# Mutating a minibinder against a gammaproteobacterial methyltransferase

A phenylalanine on one of the target's β-strands stood out at this site, meeting helix, loop and strand residues of the starting binder. The target was a methyltransferase from Gammaproteobacteria, possibly one domain of it, and the binder had 65 residues.

Target sequence: MVDPAAVPEGRGRDSAQRGRDELEKKFAAKPEVYGKPSFVSYVPKTPSFGVDNSADLVLTFRNVHNWRMAGNAEAMFAGFYKVLKPGGVLGVVEHRAKADVPADDKSGYVGQAQLIAMAEAAGFKLAGKSEVNANPRDTKDYAGGVWTLPPSNNHDKADDAKYKAIGESDRMTLKFVKQ

Starting binder: DDEEEDELLSALLDAQLEDAEKMAKILEKDFGFSDSDPFGTVEIIDIDEDFDIRRPEFVIVLKKK

The predicted pose of the binder on its target:
């Protein structure tokens, strides 16, 4: 976790502290699922998720597009691969584009083939797909990107009913294995 | 508006955790989960810098008991 005292005064520091507090609160609300988790920070440029070959499972949700935009997606997948034991599992949920998207795409969607290719380049093998998060109503063509949809609802209030009727994004749900 | 941002953050995290719970159900047999046998050691790993409430980032890392 980022040290709140090290963050510059103002919105950035308040935001970081509020974010971590809410994250901790959400996990603490379901101890039967998450137990008593430790909270650790990582460095985006050189991400490390623990001792090599020590984890059985890595899960990540709705963030590969952020890593693509920041230019650190390759580093993140390499970090996941390193921390996982042989036979360990990487699970990924991400907003699913209609097809491959440009490297500089800012819509918040990622091509399913592109994400699989990123994971395979890091050494993973695709072991399963699920359509549990599919949404055929998602047209994926919003000027404001995926954040137009719930829960972000980044749209004019006059359009609330329209986007509520669409619902959340169409998302891929993928299982990868470190062999 | 701090209250609007907090509500947004809460909704974004709820959506990600809903994804997490659905994924856990899919993977249940792989890891031997049950209602009475919670996850082993879980590490929640968040971004070190520029945490953005509108784009909460975290990674779940699990080590079996």
């Amino acid at each position: 976790m980022v040290d709140p005292a090290a963050v510059p005064e103002g919105r950035g520091r308040d935001s970081a502290q509020r974010g971590r507090d809410e994250l901790e609160k959400k996990f603490a609300a379901k101890p039967e699922v998450y137990g008593k988790p430790s909270f650790v920070s990582y460095v985006p440029k050189t991400p490390s998720f623990g001792v090599d070959n020590s984890a059985d499972l890595v899960l990540t949700f709705r963030n590969v597009h952020n890593w693509r935009m920041a230019g650190n997606a390759e580093a993140m997948f390499a970090g996941f691969y390193k921390v996982l034991k042989p036979g360990g599992v990487l699970g990924v949920v991400e907003h699913r584009a209609k097809a491959d998207v440009p490297a500089d795409d800012k819509s918040g969607y990622v091509g399913q083939a592109q994400l699989i290719a990123m994971a395979e380049a890091a050494g993973f093998k695709l072991a399963g797909k699920s359509e549990v998060n599919a949404n055929p109503r998602d047209t994926k063509d919003y000027a404001g990107g995926v954040w137009t949809l719930p829960p972000s609802n980044n749209h004019d209030k006059a359009d609330d009913a329209k986007y509520k009727a669409i619902g959340e994004s169409d998302r891929m749900t993928l299982k990868f294995v470190k062999q | 508006d701090d209250e609007e941002e907090d509500e947004l953050l809460s909704a974004l995290l709820d959506a990600q955790l809903e994804d997490a719970e659905k994924m856990a159900k899919i993977l249940e047999k792989d890891f031997g989960f049950s209602d009475s046998d919670p996850f082993g050691t879980v590490e929640i790993i968040d971004i070190d810098e520029d945490f953005d409430i509108r784009r909460p980032e975290f990674v779940i890392v699990l080590k079996k008991k």

That phenylalanine was target F61. The binder laid a long helix past it and paired its two strands with target S38–Y42 and D56–L59. Each candidate was compared with the baseline, the best design up to that point. All structures and outcomes were computed, with a predicted interface score standing in for an assay.

## 1. D46→S

D46→S gave a better predicted binder. In the binder's first strand, the aspartate had formed a salt bridge with target R20 and a hydrogen bond with target S41. Serine lost both but kept the backbone pairing with target V40 and Y42. Binder D48 took over the salt bridge and binder F51 packed against R20, suggesting that neighbours could serve this arginine. The candidate became the baseline.

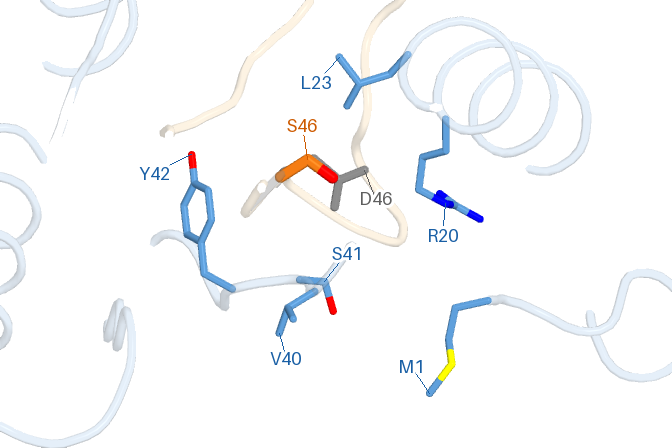
D46→S near target R20, V40, S41 and Y42, with the old side chain gray, the new one orange and target residues blue. Each close-up shows one of several predicted models, with close polar atoms joined by dashes; the description keeps to bonds found in a majority of the models.

## 2. L9→I

With L9→I, the modelled interaction was essentially unchanged. The helix leucine had rested against target G19 and E22, whereas the β-branched isoleucine reached only E22. The glycine contact appeared dispensable, and the baseline stayed.

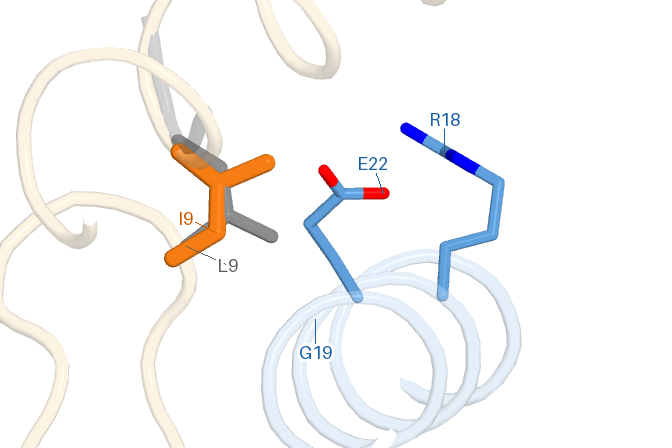
L9→I near target R18, G19 and E22.

## 3. L9→Q + A20→H

L9→Q + A20→H was inferior by the score. Both helix positions kept their packing and added hydrogen bonds, binder Q9 to the backbone of target G19 and binder H20 to target Y34. However, binder S46 lost its pairing with target Y42. Crowding by histidine beside target F61 was one possible cause, but the mutations were not separated. Neither was kept.

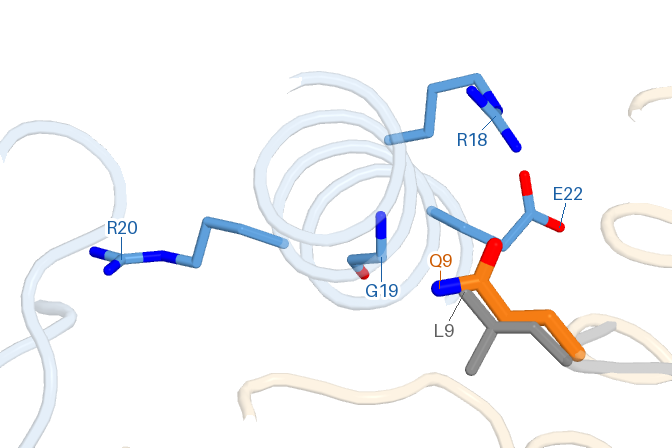
L9→Q near target R18, G19, R20 and E22.

## 4. L27→Q

The modelled interaction weakened with L27→Q. Late in the binder helix, leucine had packed against target L57, V89 and K175, and glutamine retained only L57. A polar amide probably suited this largely nonpolar patch less well, and leucine was retained.

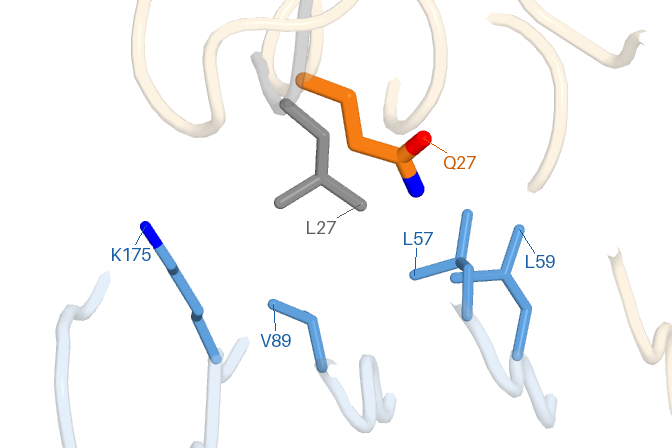
L27→Q near target L57, L59, V89 and K175.

## 5. L12→Q + E49→K

L12→Q + E49→K was superior by the score. The helix leucine had only grazed target P151 and S152, while glutamine hydrogen-bonded to S152. In the first strand, glutamate had brushed target A16 and R20, while lysine packed against target L23 and paired through its backbone with target V40 and Y42.

That pairing had belonged to binder position 46, so the strand appeared to have slid by three residues. Either the new hydrogen bond or the new register could have helped. Both mutations joined D46→S in the baseline.

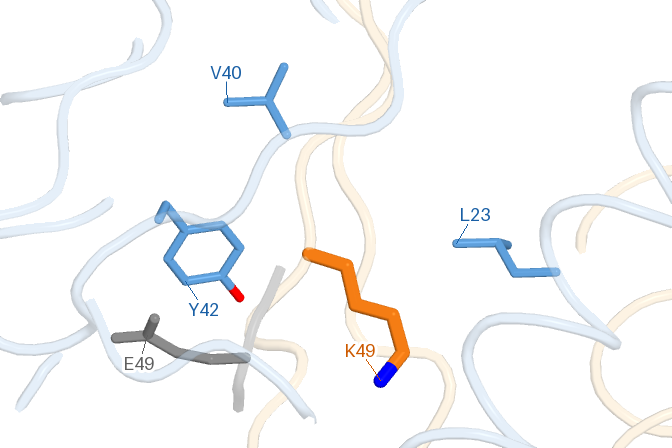
E49→K near target L23, V40 and Y42, with the old binder laid onto the new pose.

## 6. V42→R + E43→I

V42→R + E43→I made a poorer predicted binder. Neither first-strand position had held a steady contact, and arginine added none. Isoleucine packed against target Y34 and P37 and paired with target S38, but binder I44 lost Y34 and P37. One isoleucine seemed merely to displace another, and the pair was dropped.

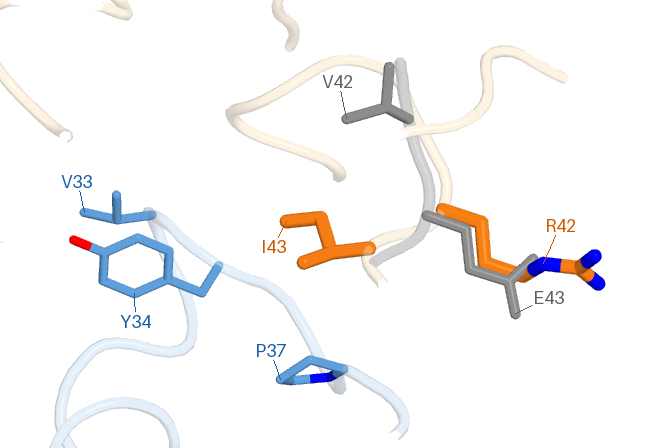
V42→R + E43→I near target V33, Y34 and P37, with the old binder laid onto the new pose.

## 7. D35→I

D35→I weakened the modelled interaction greatly. The loop aspartate had had no stable partner, and isoleucine packed against target Y34. The pose shifted, and binder F31 and F33 lost target D56 and L57, respectively. The new hydrophobic contact may have drawn the loop out of place. The baseline stood.

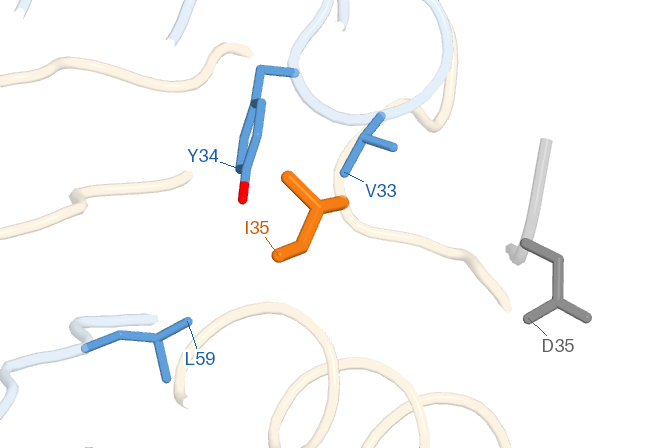
D35→I near target V33, Y34 and L59, with the old binder laid onto the new pose.

## 8. F31→R

F31→R produced a much poorer predicted binder. At the end of the helix, phenylalanine had covered target D56, L57 and V89. Arginine touched only L57 and formed no salt bridge with D56. A flexible, charged side chain was probably a poor substitute for a ring on this surface, and it was not adopted.

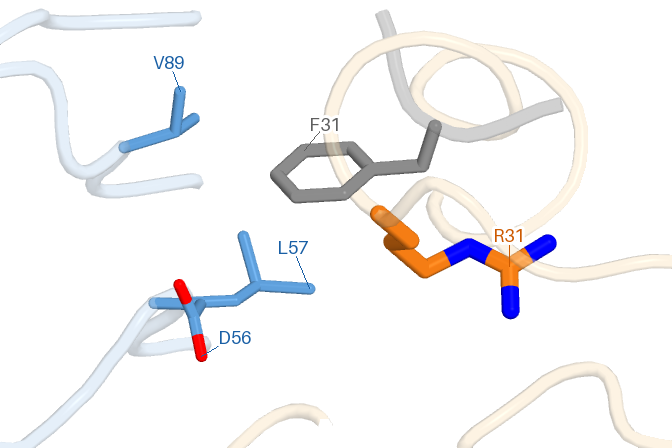
F31→R near target D56, L57 and V89.

## 9. A24→L + K65→I

By the score, A24→L + K65→I was far inferior. Neither the helix alanine nor the terminal lysine had engaged the target, and isoleucine stayed unengaged. Leucine reached target L59, but binder F39 lost that residue and binder F33 lost target L57. Leucine may have crowded out the loop's rings, although its effect was not isolated. Both mutations were discarded.

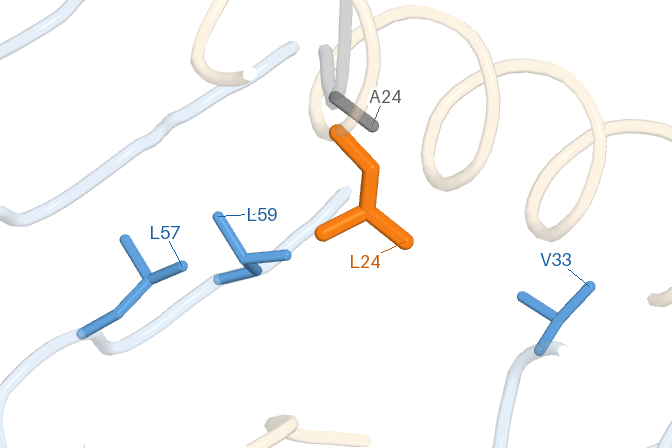
A24→L near target V33, L57 and L59.

## 10. E43→I + D50→N

With E43→I + D50→N, the modelled interaction became much weaker. The pose shifted, and isoleucine only skimmed target L59. In the loop after the first strand, aspartate had packed against target Y42 and P44, whereas asparagine held no lasting contact. Binder Q16 also lost its hydrogen bond to the backbone of target F61. Either mutation could have been responsible, and neither was carried forward.

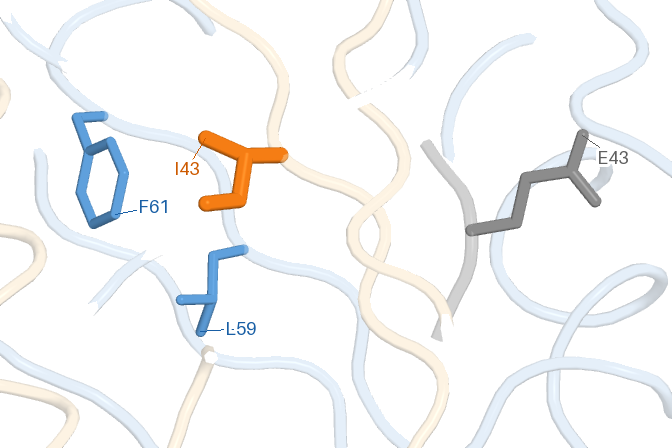
E43→I near target L59 and F61, with the old binder laid onto the new pose.

## 11. P38→L

P38→L was a far poorer predicted binder. Leucine packed against target V33, which the loop proline had scarcely reached, but binder I44 lost target Y34 and binder I47 lost target F27 and P37. Proline's rigidity may have helped position the following strand, and the baseline kept it.

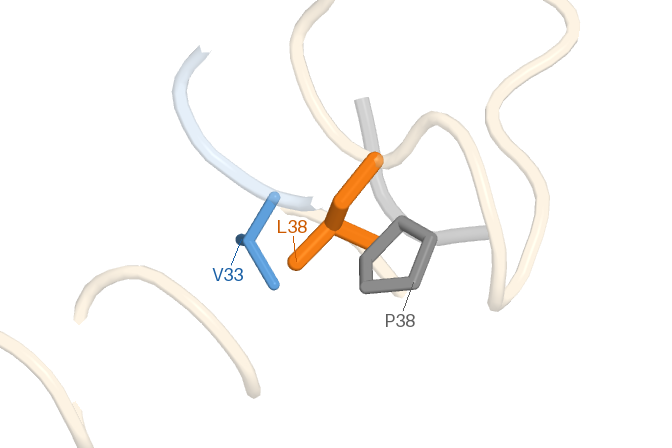
P38→L near target V33.

## 12. T41→W

The score ranked T41→W far inferior. Neither side chain at this loop position touched the target steadily, so direct contacts did not explain the result. Binder I44 and I47 again lost packing, hinting that the bulky ring disturbed the adjoining strand. Threonine stayed.

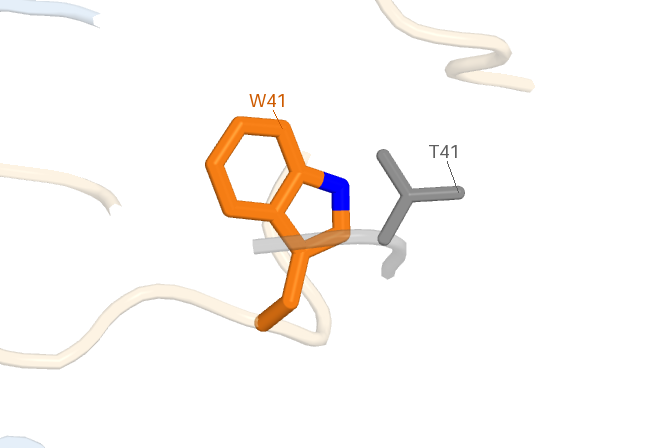
T41→W, with the old binder laid onto the new pose and no target residue close enough to draw.

## 13. A24→L + E43→I

A24→L + E43→I left the modelled interaction much weaker. Both positions gained packing, leucine on target L59 and isoleucine on target L59 and F61. Yet the pose shifted, separating binder Q16 from the F61 backbone and binder F31 from target L57. The added contacts seemed to come at the expense of established ones, and the pair was set aside.

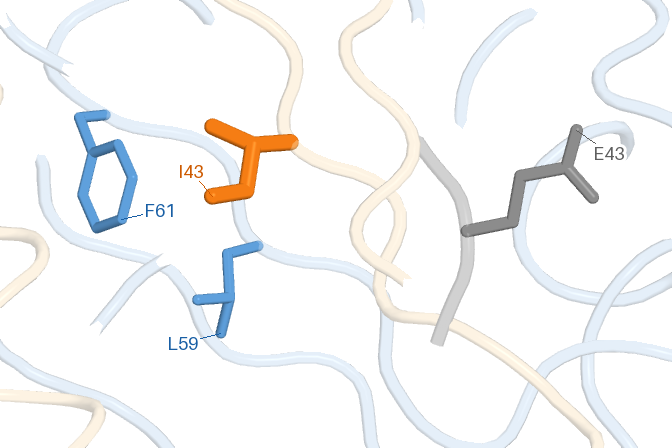
E43→I near target L59 and F61, with the old binder laid onto the new pose.

## 14. D1→G + E4→D

D1→G + E4→D yielded a much poorer predicted binder. These N-terminal positions lacked steady contacts before and after. Binder R54 lost target S15 and binder K63 gained target S54, which hardly explained so large a drop. Glycine and aspartate may have destabilized the start of the helix. The baseline was unchanged.

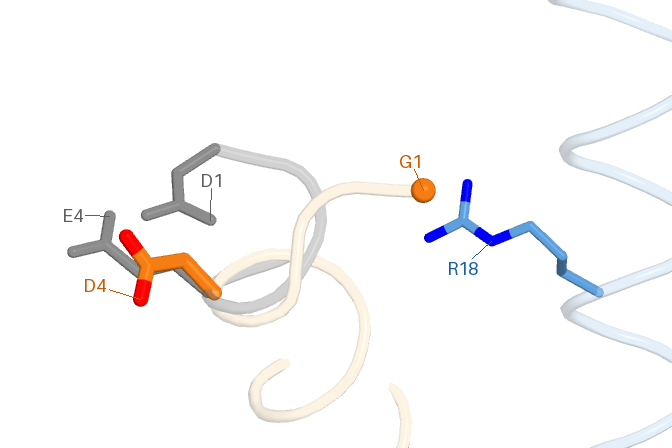
D1→G + E4→D near target R18, with the old binder laid onto the new pose.

## 15. E43→I

On its own, E43→I was far inferior by the score. The binder adopted a different pose, with isoleucine just brushing target L59. Glutamate had made no steady contact, so its charge may instead have kept this strand position facing solvent. All candidates carrying I43 had fared worse, though less so alongside V42→R. Glutamate was retained.

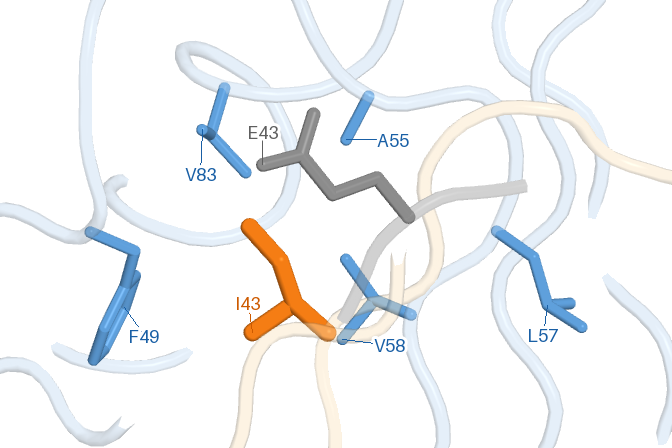
E43→I near target F49, A55, L57, V58 and V83, with the old binder laid onto the new pose.

## 16. L8→H

The modelled interaction weakened sharply with L8→H. The helix leucine had packed against target S152, which histidine hardly reached, and binder Q12 lost its hydrogen bond to that serine. Leucine probably helped seat the helix against this target loop, and it stayed.

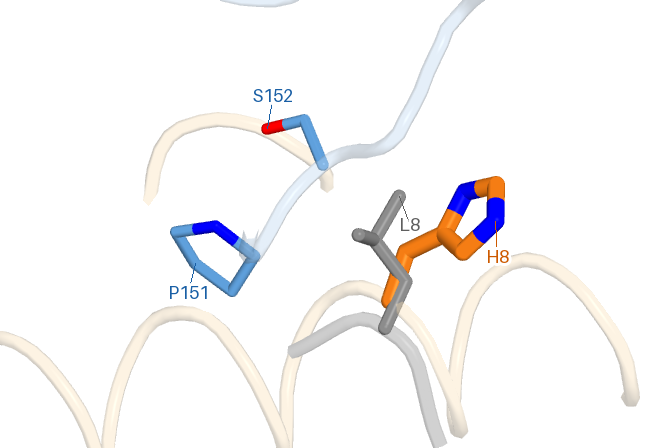
L8→H near target P151 and S152.

## 17. E5→D + P38→E

E5→D + P38→E gave a far poorer predicted binder in a shifted pose. The shorter aspartate lost the helix's E5 salt bridge to target R11 and only grazed target R18. Glutamate at position 38 lost proline's faint contact with target V33. Reduced reach and a looser loop were both plausible causes, and neither mutation was kept.

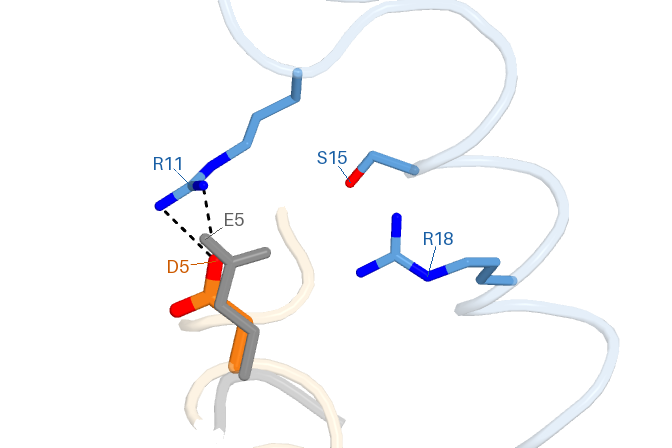
E5→D near target R11, S15 and R18.

## Final design

The best design was candidate 5, carrying L12→Q + D46→S + E49→K. It was a far better predicted binder than the start, with a confidently modelled interface.

Final binder: DDEEEDELLSAQLDAQLEDAEKMAKILEKDFGFSDSDPFGTVEIISIDKDFDIRRPEFVIVLKKK

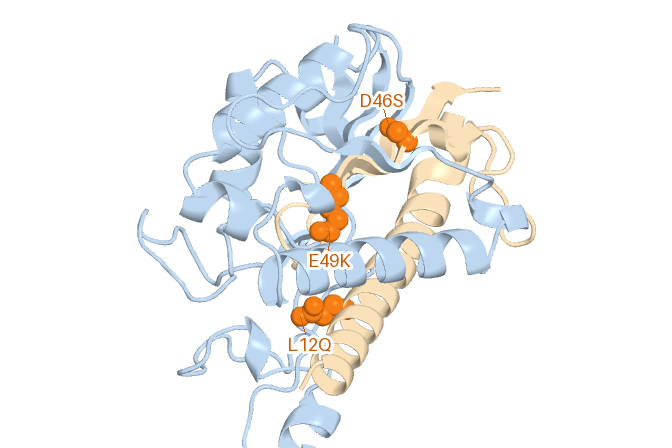
The final complex, with the target pale blue, the binder pale orange and the side chains that differ from the start as orange spheres.

## What the predictions favored

The clearest preferences were for nonpolar binder side chains: L27 and F31 on the patch around target L57, and L8 against target S152. Position 9 accepted leucine or isoleucine. Serine was favored over aspartate at position 46, and Q12 and K49 were favored as a pair.

Other binder positions carried the modelled interface but were not varied. Acidic D2, D6, D14, D19, E21 and D30 met target arginines and lysines, and Q16 bonded to the backbone of target F61. Hydrophobic I47, F58 and I60 gathered on target F27, while backbone pairing secured both strands.

The predictions disfavored polar replacements at binder positions 8, 27 and 31, and large hydrophobic residues at 35, 38, 41 and 43, where the baseline had little or no contact. Enlarging A20 or A24 and shortening E5 also looked unfavorable, though only in combinations. New contacts tended not to help when they displaced the binder's existing loop and strand packing.